Side-chain swaps in a nanobody modelled against holo-[acyl-carrier-protein] synthase

The target is holo-[acyl-carrier-protein] synthase from Leuconostoc mesenteroides subsp. mesenteroides. The site combines a helix near its C-terminus with neighboring loops and strands.

Target sequence: MIIGIGNDTEAISRVAEIVERQKSFITLILTPAERAAAAERKGKHQNEYIAGRFSAKEAFSKATGYGIGEKVQWQDIEILNEPNGRPVMKVKNFPYHTYVAITHSGDQVNTVVVIERLTLLEKMSIKLFPKRGVLS

Starting binder, a 120-residue nanobody (VHH): ELQLVESGGGLVQAGGSLTVSCAASGDVSGINTMGWSRQAPGKERELVAEIDSFGIINYADTVKGRFTISRDNAKNTLYLQMNSLKPEDTAMYYCAAVTETPGGHLSGHWGQGTQVTVSG

Predicted starting complex, target first:
């Protein structure tokens, strides 16, 4: 059952300015793996990556209806790409299934997060849908 | 390895009450959700009640208002308080838990079950 949906829009240039002024921003918002992935990118692509992850975590917060820092911390949320480039959100100690979509156009990134509650029996029988949101 | 042991089943008259318990031991880390299912003879296993790590509770419609699930985290014990019992509640009651690895894989764990029989 879908129990939450949230979206967020960020200006890539605004996030890039924050990153330049506040070195702690990246270490607060991004996990070590996300920071490593960001470091593999340069210029515009790096800025898009960082803004996308920040926006996706904001969309997650809206989908749950509570702020990050309460039940879920910034470092508990991790969005990495599969080999085909698809983003997958994982949330530590979070009992619900998450789906994420990230798009960008010009200076803007748009993100959507959907939260699905599976029943205990559904969780015990489901091997086809890991928490990364792979559909097949 | 995570182990689940149920207790408290038995024979009770219709309209009566009973509490079943599930003690979790071993590797209790990574528990995502715990709950109760039941299976009556000749029927499919059905969810009765569940509680997740955020404390959100879900009940089957057939038991809502009569059954209460709770968890004692200090004792790693799950409870099901069953009130206003009916003959239709007669079943083997199974404790279940879902654990999650850091990689996001889910594993299901079942107890051995405890019999609840409602007469009259």
């Amino acid at each position: 059952m879908i129990i939450g949906i949230g979206n967020d829009t960020e200006a890539i240039s605004r996030v890039a300015e924050i990153v330049e002024r506040q070195k702690s921003f990246i270490t607060l918002i991004l996990t070590p793996a996300e920071r490593a992935a960001a470091a593999e990118r340069k210029g515009k692509h790096q800025n898009e990556y960082i803004a996308g992850r920040f926006s996706a975590k904001e969309a997650f917060s809206k989908a749950t209806g509570y702020g990050i820092g309460e039940k879920v911390q910034w470092q508990d949320i991790e969005i990495l790409n599969e080999p085909n480039g698809r983003p997958v959100m994982k949330v530590k100690n979070f009992p619900y299934h998450t789906y994420v979509a990230i798009t960008h156009s010009g200076d803007q990134v748009n993100t959507v997060v959907v939260i699905e509650r599976l029943t205990l029996l559904e969780k015990m029988s489901i091997k086809l849908f890991p928490k990364r949101g792979v559909l097949s | 390895e995570l182990q689940l042991v149920e207790s408290g089943g038995g024979l009770v008259q219709a309209g009566g009450s009973l509490t079943v318990s599930c003690a979790a031991s071993g590797d209790v880390s990574g528990i995502n959700t715990m709950g109760w299912s039941r299976q009556a003879p000749g029927k499919e296993r059905e969810l009765v009640a569940e509680i997740d790590s955020f404390g959100i509770i879900n009940y089957a419609d057939t038991v809502k208002g009569r059954f209460t699930i709770s968890r004692d985290n200090a004792k790693n014990t799950l409870y099901l308080q069953m009130n206003s019992l009916k003959p239709e509640d007669t079943a083997m009651y199974y404790c279940a838990a879902v654990t999650e690895t850091p990689g996001g894989h889910l594993s299901g764990h079942w107890g051995q079950g405890t019999q609840v029989t409602v007469s009259g």

Numbering is sequential along each chain and follows no antibody scheme. Initially, the binder's CDR1 and CDR2 meet the target loop around P95, while CDR and framework residues surround the target helix at L120, L121, K123 and M124. All structures and binding outcomes here are computed, with no measurements behind them. Each trial starts from the running best and is compared with it.

Trial 1 makes the swaps N32->D, F54->N, E100->W and H105->E, and computed binding goes down. Binder N32 originally hydrogen-bonds to target K123, and F54 rests against target Y66, K71, F94 and P95. The variant cannot be placed reliably, so disruption of these contacts is only a possible cause.

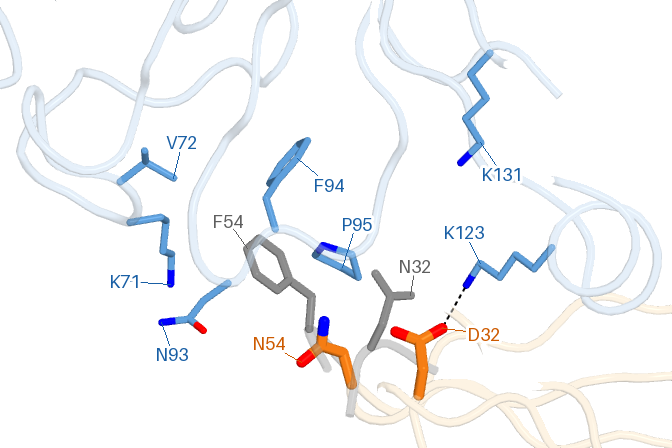
F54->N and N32->D near target F94, P95 and K123, with old side chains gray, new ones orange and target residues blue. Only one of the repeated predictions is pictured each time, with dashes for its possible hydrogen bonds; some don't hold up in repeat predictions, and the text doesn't count them.

Trial 2 combines N32->D, M34->I, F54->N and E100->W, for a predicted loss. Binder M34 and E100 only graze target L120 and F94, respectively, which puts more suspicion on the better-engaged positions 32 and 54. No dependable model of the complex is available to confirm this.

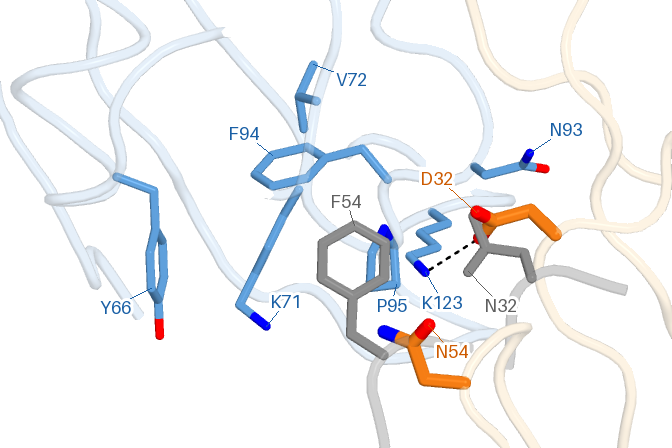
F54->N and N32->D beside target Y66, K71, P95 and K123.

Trial 3, A96->F with H109->N, is strongly disfavored by the calculation. Binder A96 sits against target L120 and M124, while H109 merely brushes the latter. The new geometry is uncertain, but a phenyl ring may not fit where a methyl group already meets the helix.

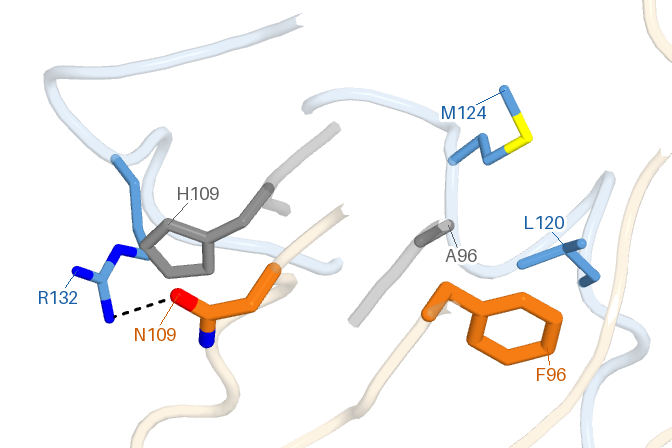
A96->F and H109->N with target L120, M124 and R132.

Trial 4 introduces E50->W, F54->Q, I56->V and G104->W, and computed binding falls. Binder E50 hydrogen-bonds to the backbone of target L120, an acceptor role that tryptophan cannot fill, and glutamine removes the ring at 54. Either could matter, though the variant's placement is unresolved.

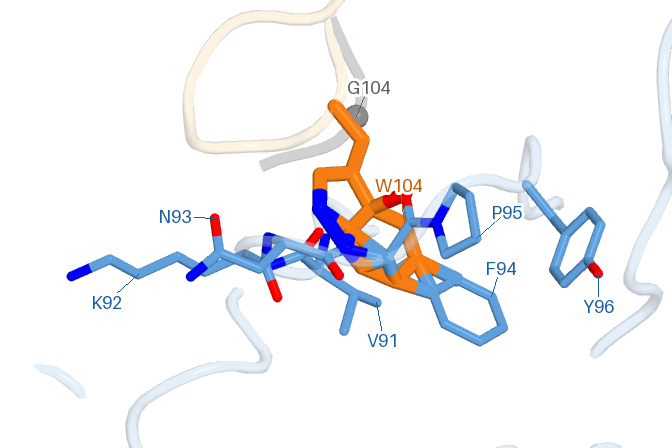
G104->W near target K92, N93 and F94, with the old binder laid onto the new pose.

In trial 5, N32->F, E50->Y, S53->V and V98->D give a predicted loss. Two hydrogen-bonding side chains are replaced, and a carboxylate takes over from the valine lying against target K123 and M124. Without a trustworthy structure, these possible costs cannot be separated.

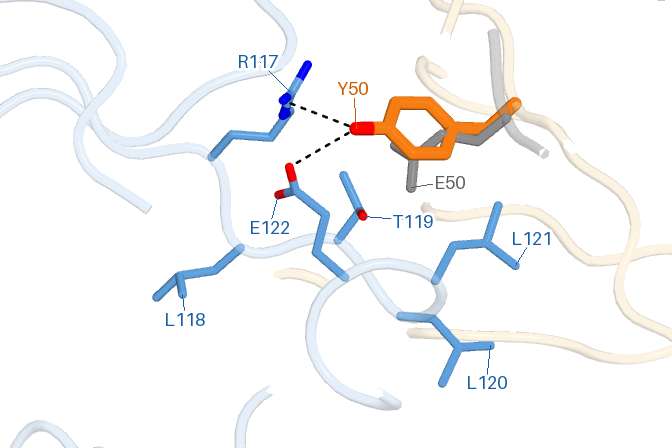
E50->Y alongside target T119, L120 and L121.

Trial 6 makes the swaps F54->Y, E100->W and H105->E, and computed binding goes up. Binder Y54 keeps the ring against target K71, F94 and P95 and trades target Y66 for Y96. W100 covers target N93, F94 and P95, a loop that glutamate hardly reached, while position 105 has no stable partner before or after. Added aromatic packing plausibly explains the gain. Trial 1 shares the swaps at 100 and 105, so its different outcome points to positions 32 and 54. This design becomes the running best.

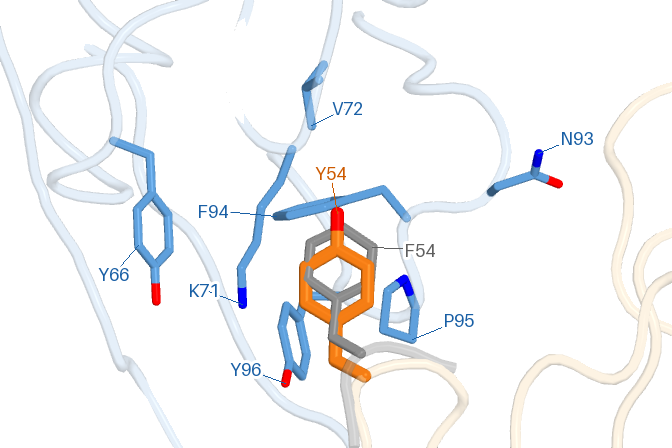
F54->Y among target K71, F94, P95 and Y96.

Trial 7 pairs N58->G with G104->W, leaving computed binding essentially unchanged. Binder W104 reaches target D76, I77, E78, K90 and K92, where glycine had no lasting contact. Meanwhile W100 loses target P95, and position 58 loses a faint contact with target T119. These effects may cancel, and neither swap is kept.

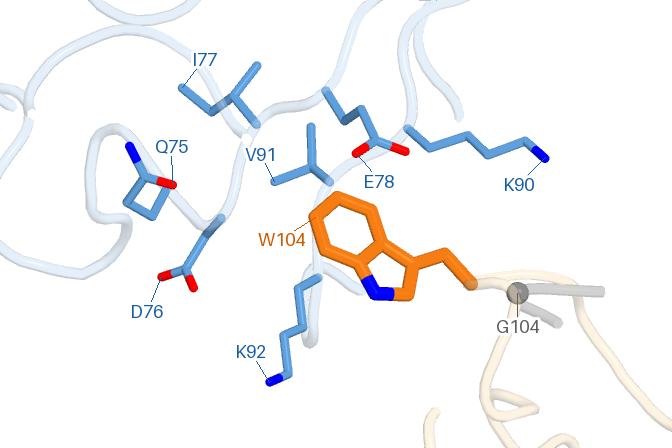
G104->W with target D76, E78, K90 and K92.

Trial 8, S53->Y with V98->Y, brings a large predicted loss. Binder S53 lies at the edge of target P95, and V98 sits against the target helix. Crowding by the larger tyrosines is a reasonable inference, although no reliable arrangement emerges.

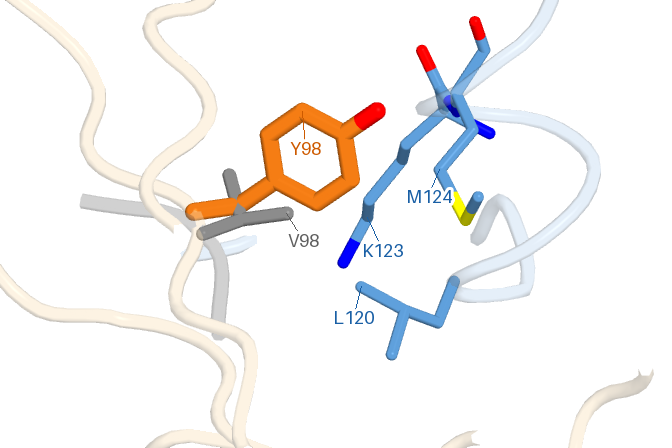
V98->Y beside target L120, K123 and M124.

Trial 9 applies N32->D, M34->I and Y54->N, and computed binding drops sharply. The complex is poorly defined. As in trials 1 and 2, the swaps remove both the amide that bonds to target K123 and the ring against target F94 and P95, either of which may be responsible.

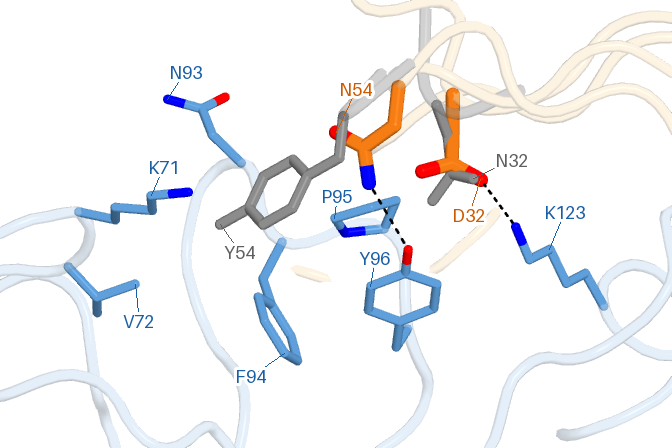
Y54->N and N32->D near target F94, P95, Y96 and K123.

Trial 10 combines M34->I, T101->D, G103->R and G104->W, for a slight predicted gain. Binder R103 forms a salt bridge with target E78, and W104 lies across target D76, E78, K90 and K92, whereas the glycines offered almost nothing. I34 stays marginal and D101 has no steady partner. Elsewhere, V98 gains target L120 and W100 loses target P95. The new CDR3 contacts probably help, but no swap is isolated. All four are carried forward.

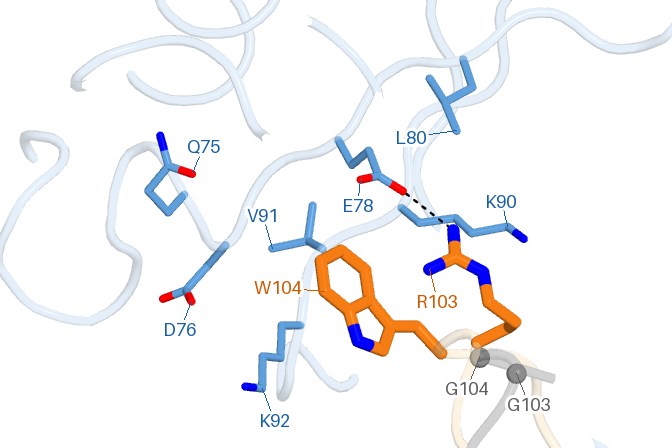
G104->W and G103->R with target D76, E78, K90 and K92.

In trial 11, Y54->D, W100->M and W104->G are strongly disfavored by the calculation. They strip the aromatic side chains from the target loop around F94 and the patch around K90. Lost packing is the likely cause, though the variant has no well-defined placement.

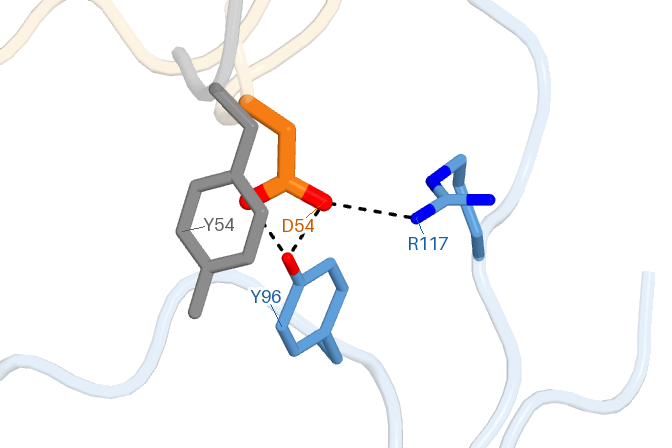
Y54->D near target Y96 and R117, with the old binder laid onto the new pose.

Trial 12 introduces G35->F, A96->F and A97->M, and the predicted loss is large. All three small binder residues lie near target L120, with A96 in firm contact. The new structure is uncertain, but as in trial 3, extra bulk may leave the helix too little room.

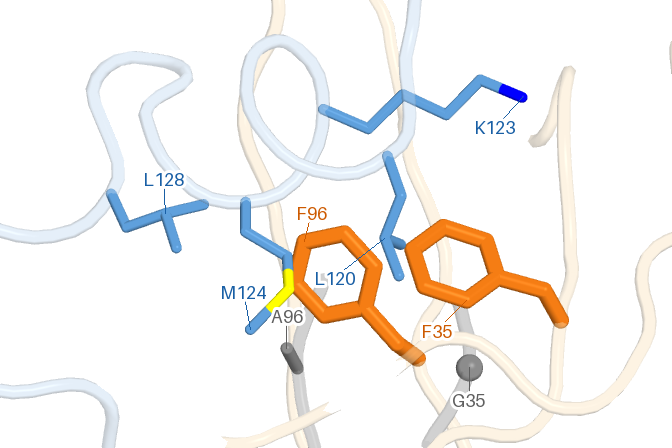
A96->F and G35->F beside target L120, K123 and M124.

With G35->L and S53->I in trial 13, computed binding goes far down. Binder G35 and S53 only skim target L120 and P95, respectively, so lost contacts explain little. The variant cannot be positioned with confidence, and the larger side chains may be overfilling narrow gaps.

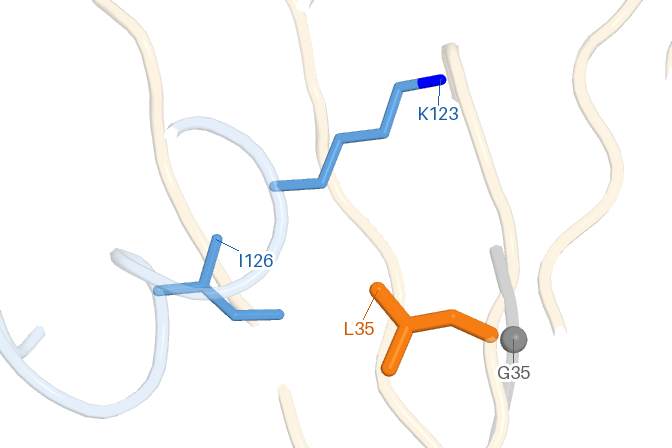
G35->L near target K123 and I126, with the old binder laid onto the new pose.

Trial 14, N58->G with S107->V, is favored by the calculation. Binder position 58 grazes target R117 both before and after, and V107 adds only a light touch on target K127. These contacts do not account for the gain. Both swaps enter the running best.

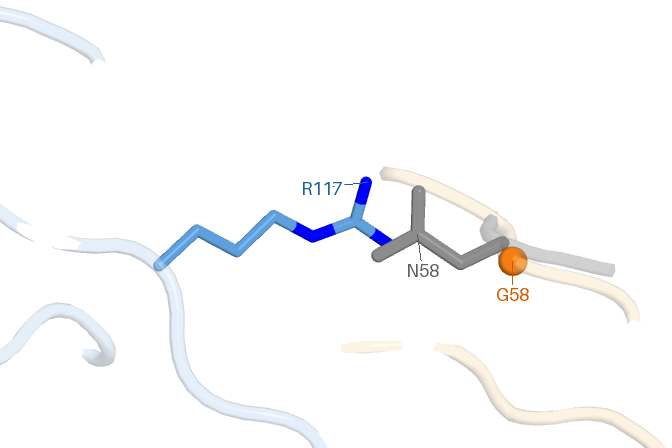
N58->G next to target R117.

Trial 15 makes the swaps T33->E, A97->I and W100->M, for a predicted loss. At binder position 33, a salt bridge replaces the hydrogen bond to target K123. M100 meets target K92 instead of N93 and F94, and I97 remains peripheral. Binder N32 and I56 gain hydrogen bonds to target F94 and R117, and V107 settles against target K127, but N32 loses its packing with target P95, as does V98 with target L120. The added polar contacts apparently fail to make up for the lost packing.

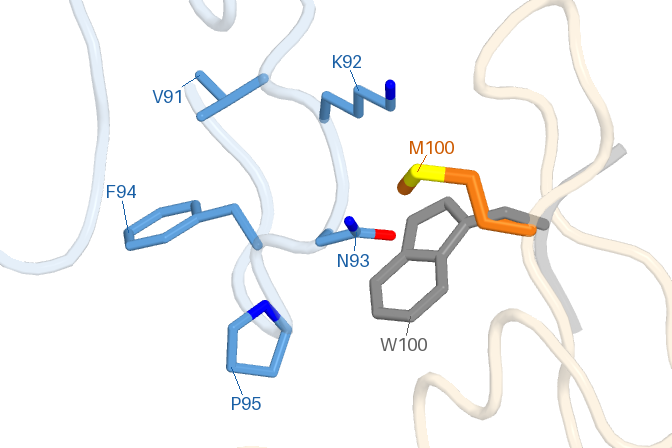
W100->M with target K92, N93 and F94.

Trial 16 applies S29->D, N32->D, Y54->N and W104->G, and computed binding falls steeply. Binder S29 has no stable partner, whereas the other three engage target K123, the P95 loop and the K90 patch. Their replacement is the likelier cause, though the new contacts cannot be read reliably.

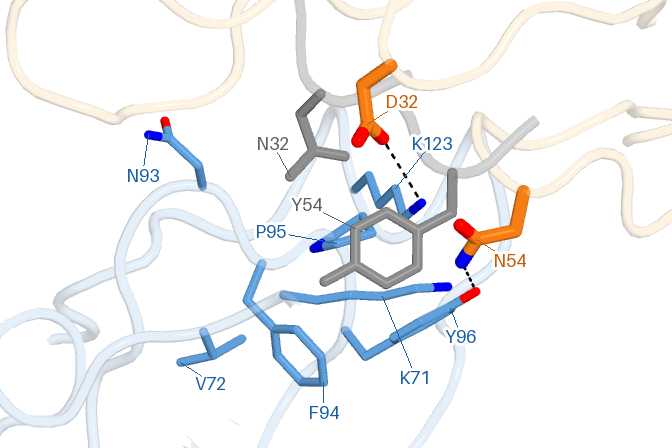
Y54->N and N32->D beside target K71, F94, P95 and K123.

In trial 17, Y54->I, I57->W, R103->D and W104->L give a large predicted loss. Beforehand, binder I57 has no lasting contact and R103 only brushes target K90, while both rings are well engaged. No credible complex results. Aliphatic side chains may be poor substitutes for flat rings, and D103 may be repelled by target E78.

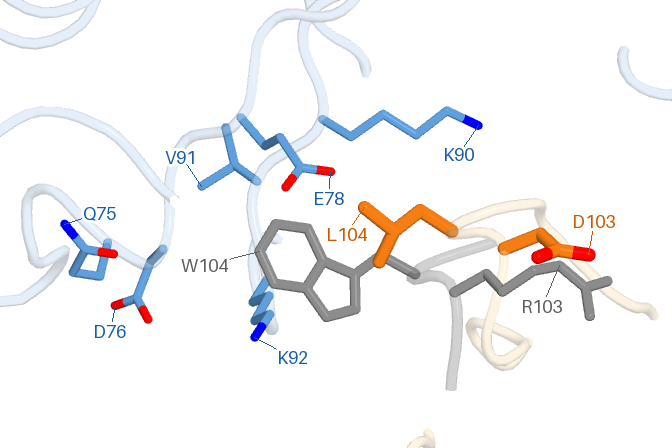
W104->L and R103->D near target D76, E78, K90 and K92.

The best design overall comes from trial 14 and carries M34->I, F54->Y, N58->G, E100->W, T101->D, G103->R, G104->W, H105->E and S107->V. Its predicted gain over the start is large, and its interface is modelled with confidence.

Final sequence: ELQLVESGGGLVQAGGSLTVSCAASGDVSGINTIGWSRQAPGKERELVAEIDSYGIIGYADTVKGRFTISRDNAKNTLYLQMNSLKPEDTAMYYCAAVTWDPRWELVGHWGQGTQVTVSG

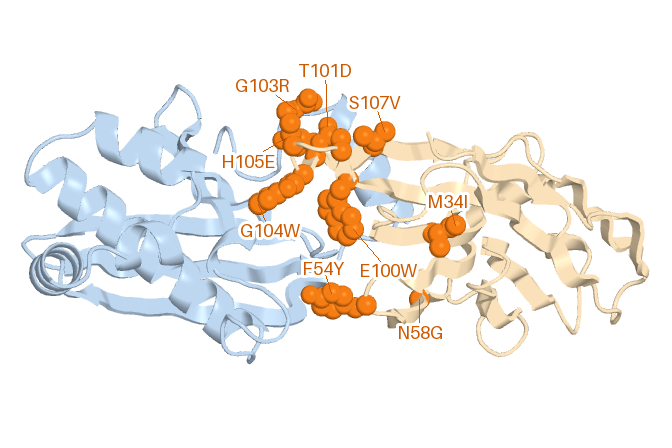
The final complex, with the target pale blue, the binder pale orange and side chains that differ from the start as orange spheres.

The predictions favor a binder that fits closely around the target helix. Nonpolar binder residues L47, A96, V98 and W110 together cover target L120, L121 and M124, and L106 lies against target K123 while its backbone bonds to target K127. Polar binder side chains supply further hydrogen bonds: N32 and T33 to target K123, E50 to the backbone of target L120, and D52 to target Y96.

Beyond the helix, the predictions favor aromatic rings, with binder Y54 and W100 on the target loop from N93 to Y96 and W104 on target D76, E78, K90, V91 and K92. Charge pairs look less settled, since the final model has binder E105 bridging to target K90 but lacks the earlier bridge from R103 to target E78. Disfavored combinations add bulk at binder positions 35, 53 or 96 to 98, replace the hydrogen-bonding residues at 32, 33 or 50, or remove the rings at 54, 100 or 104. Because every trial changes several residues, each of these positional preferences remains an inference.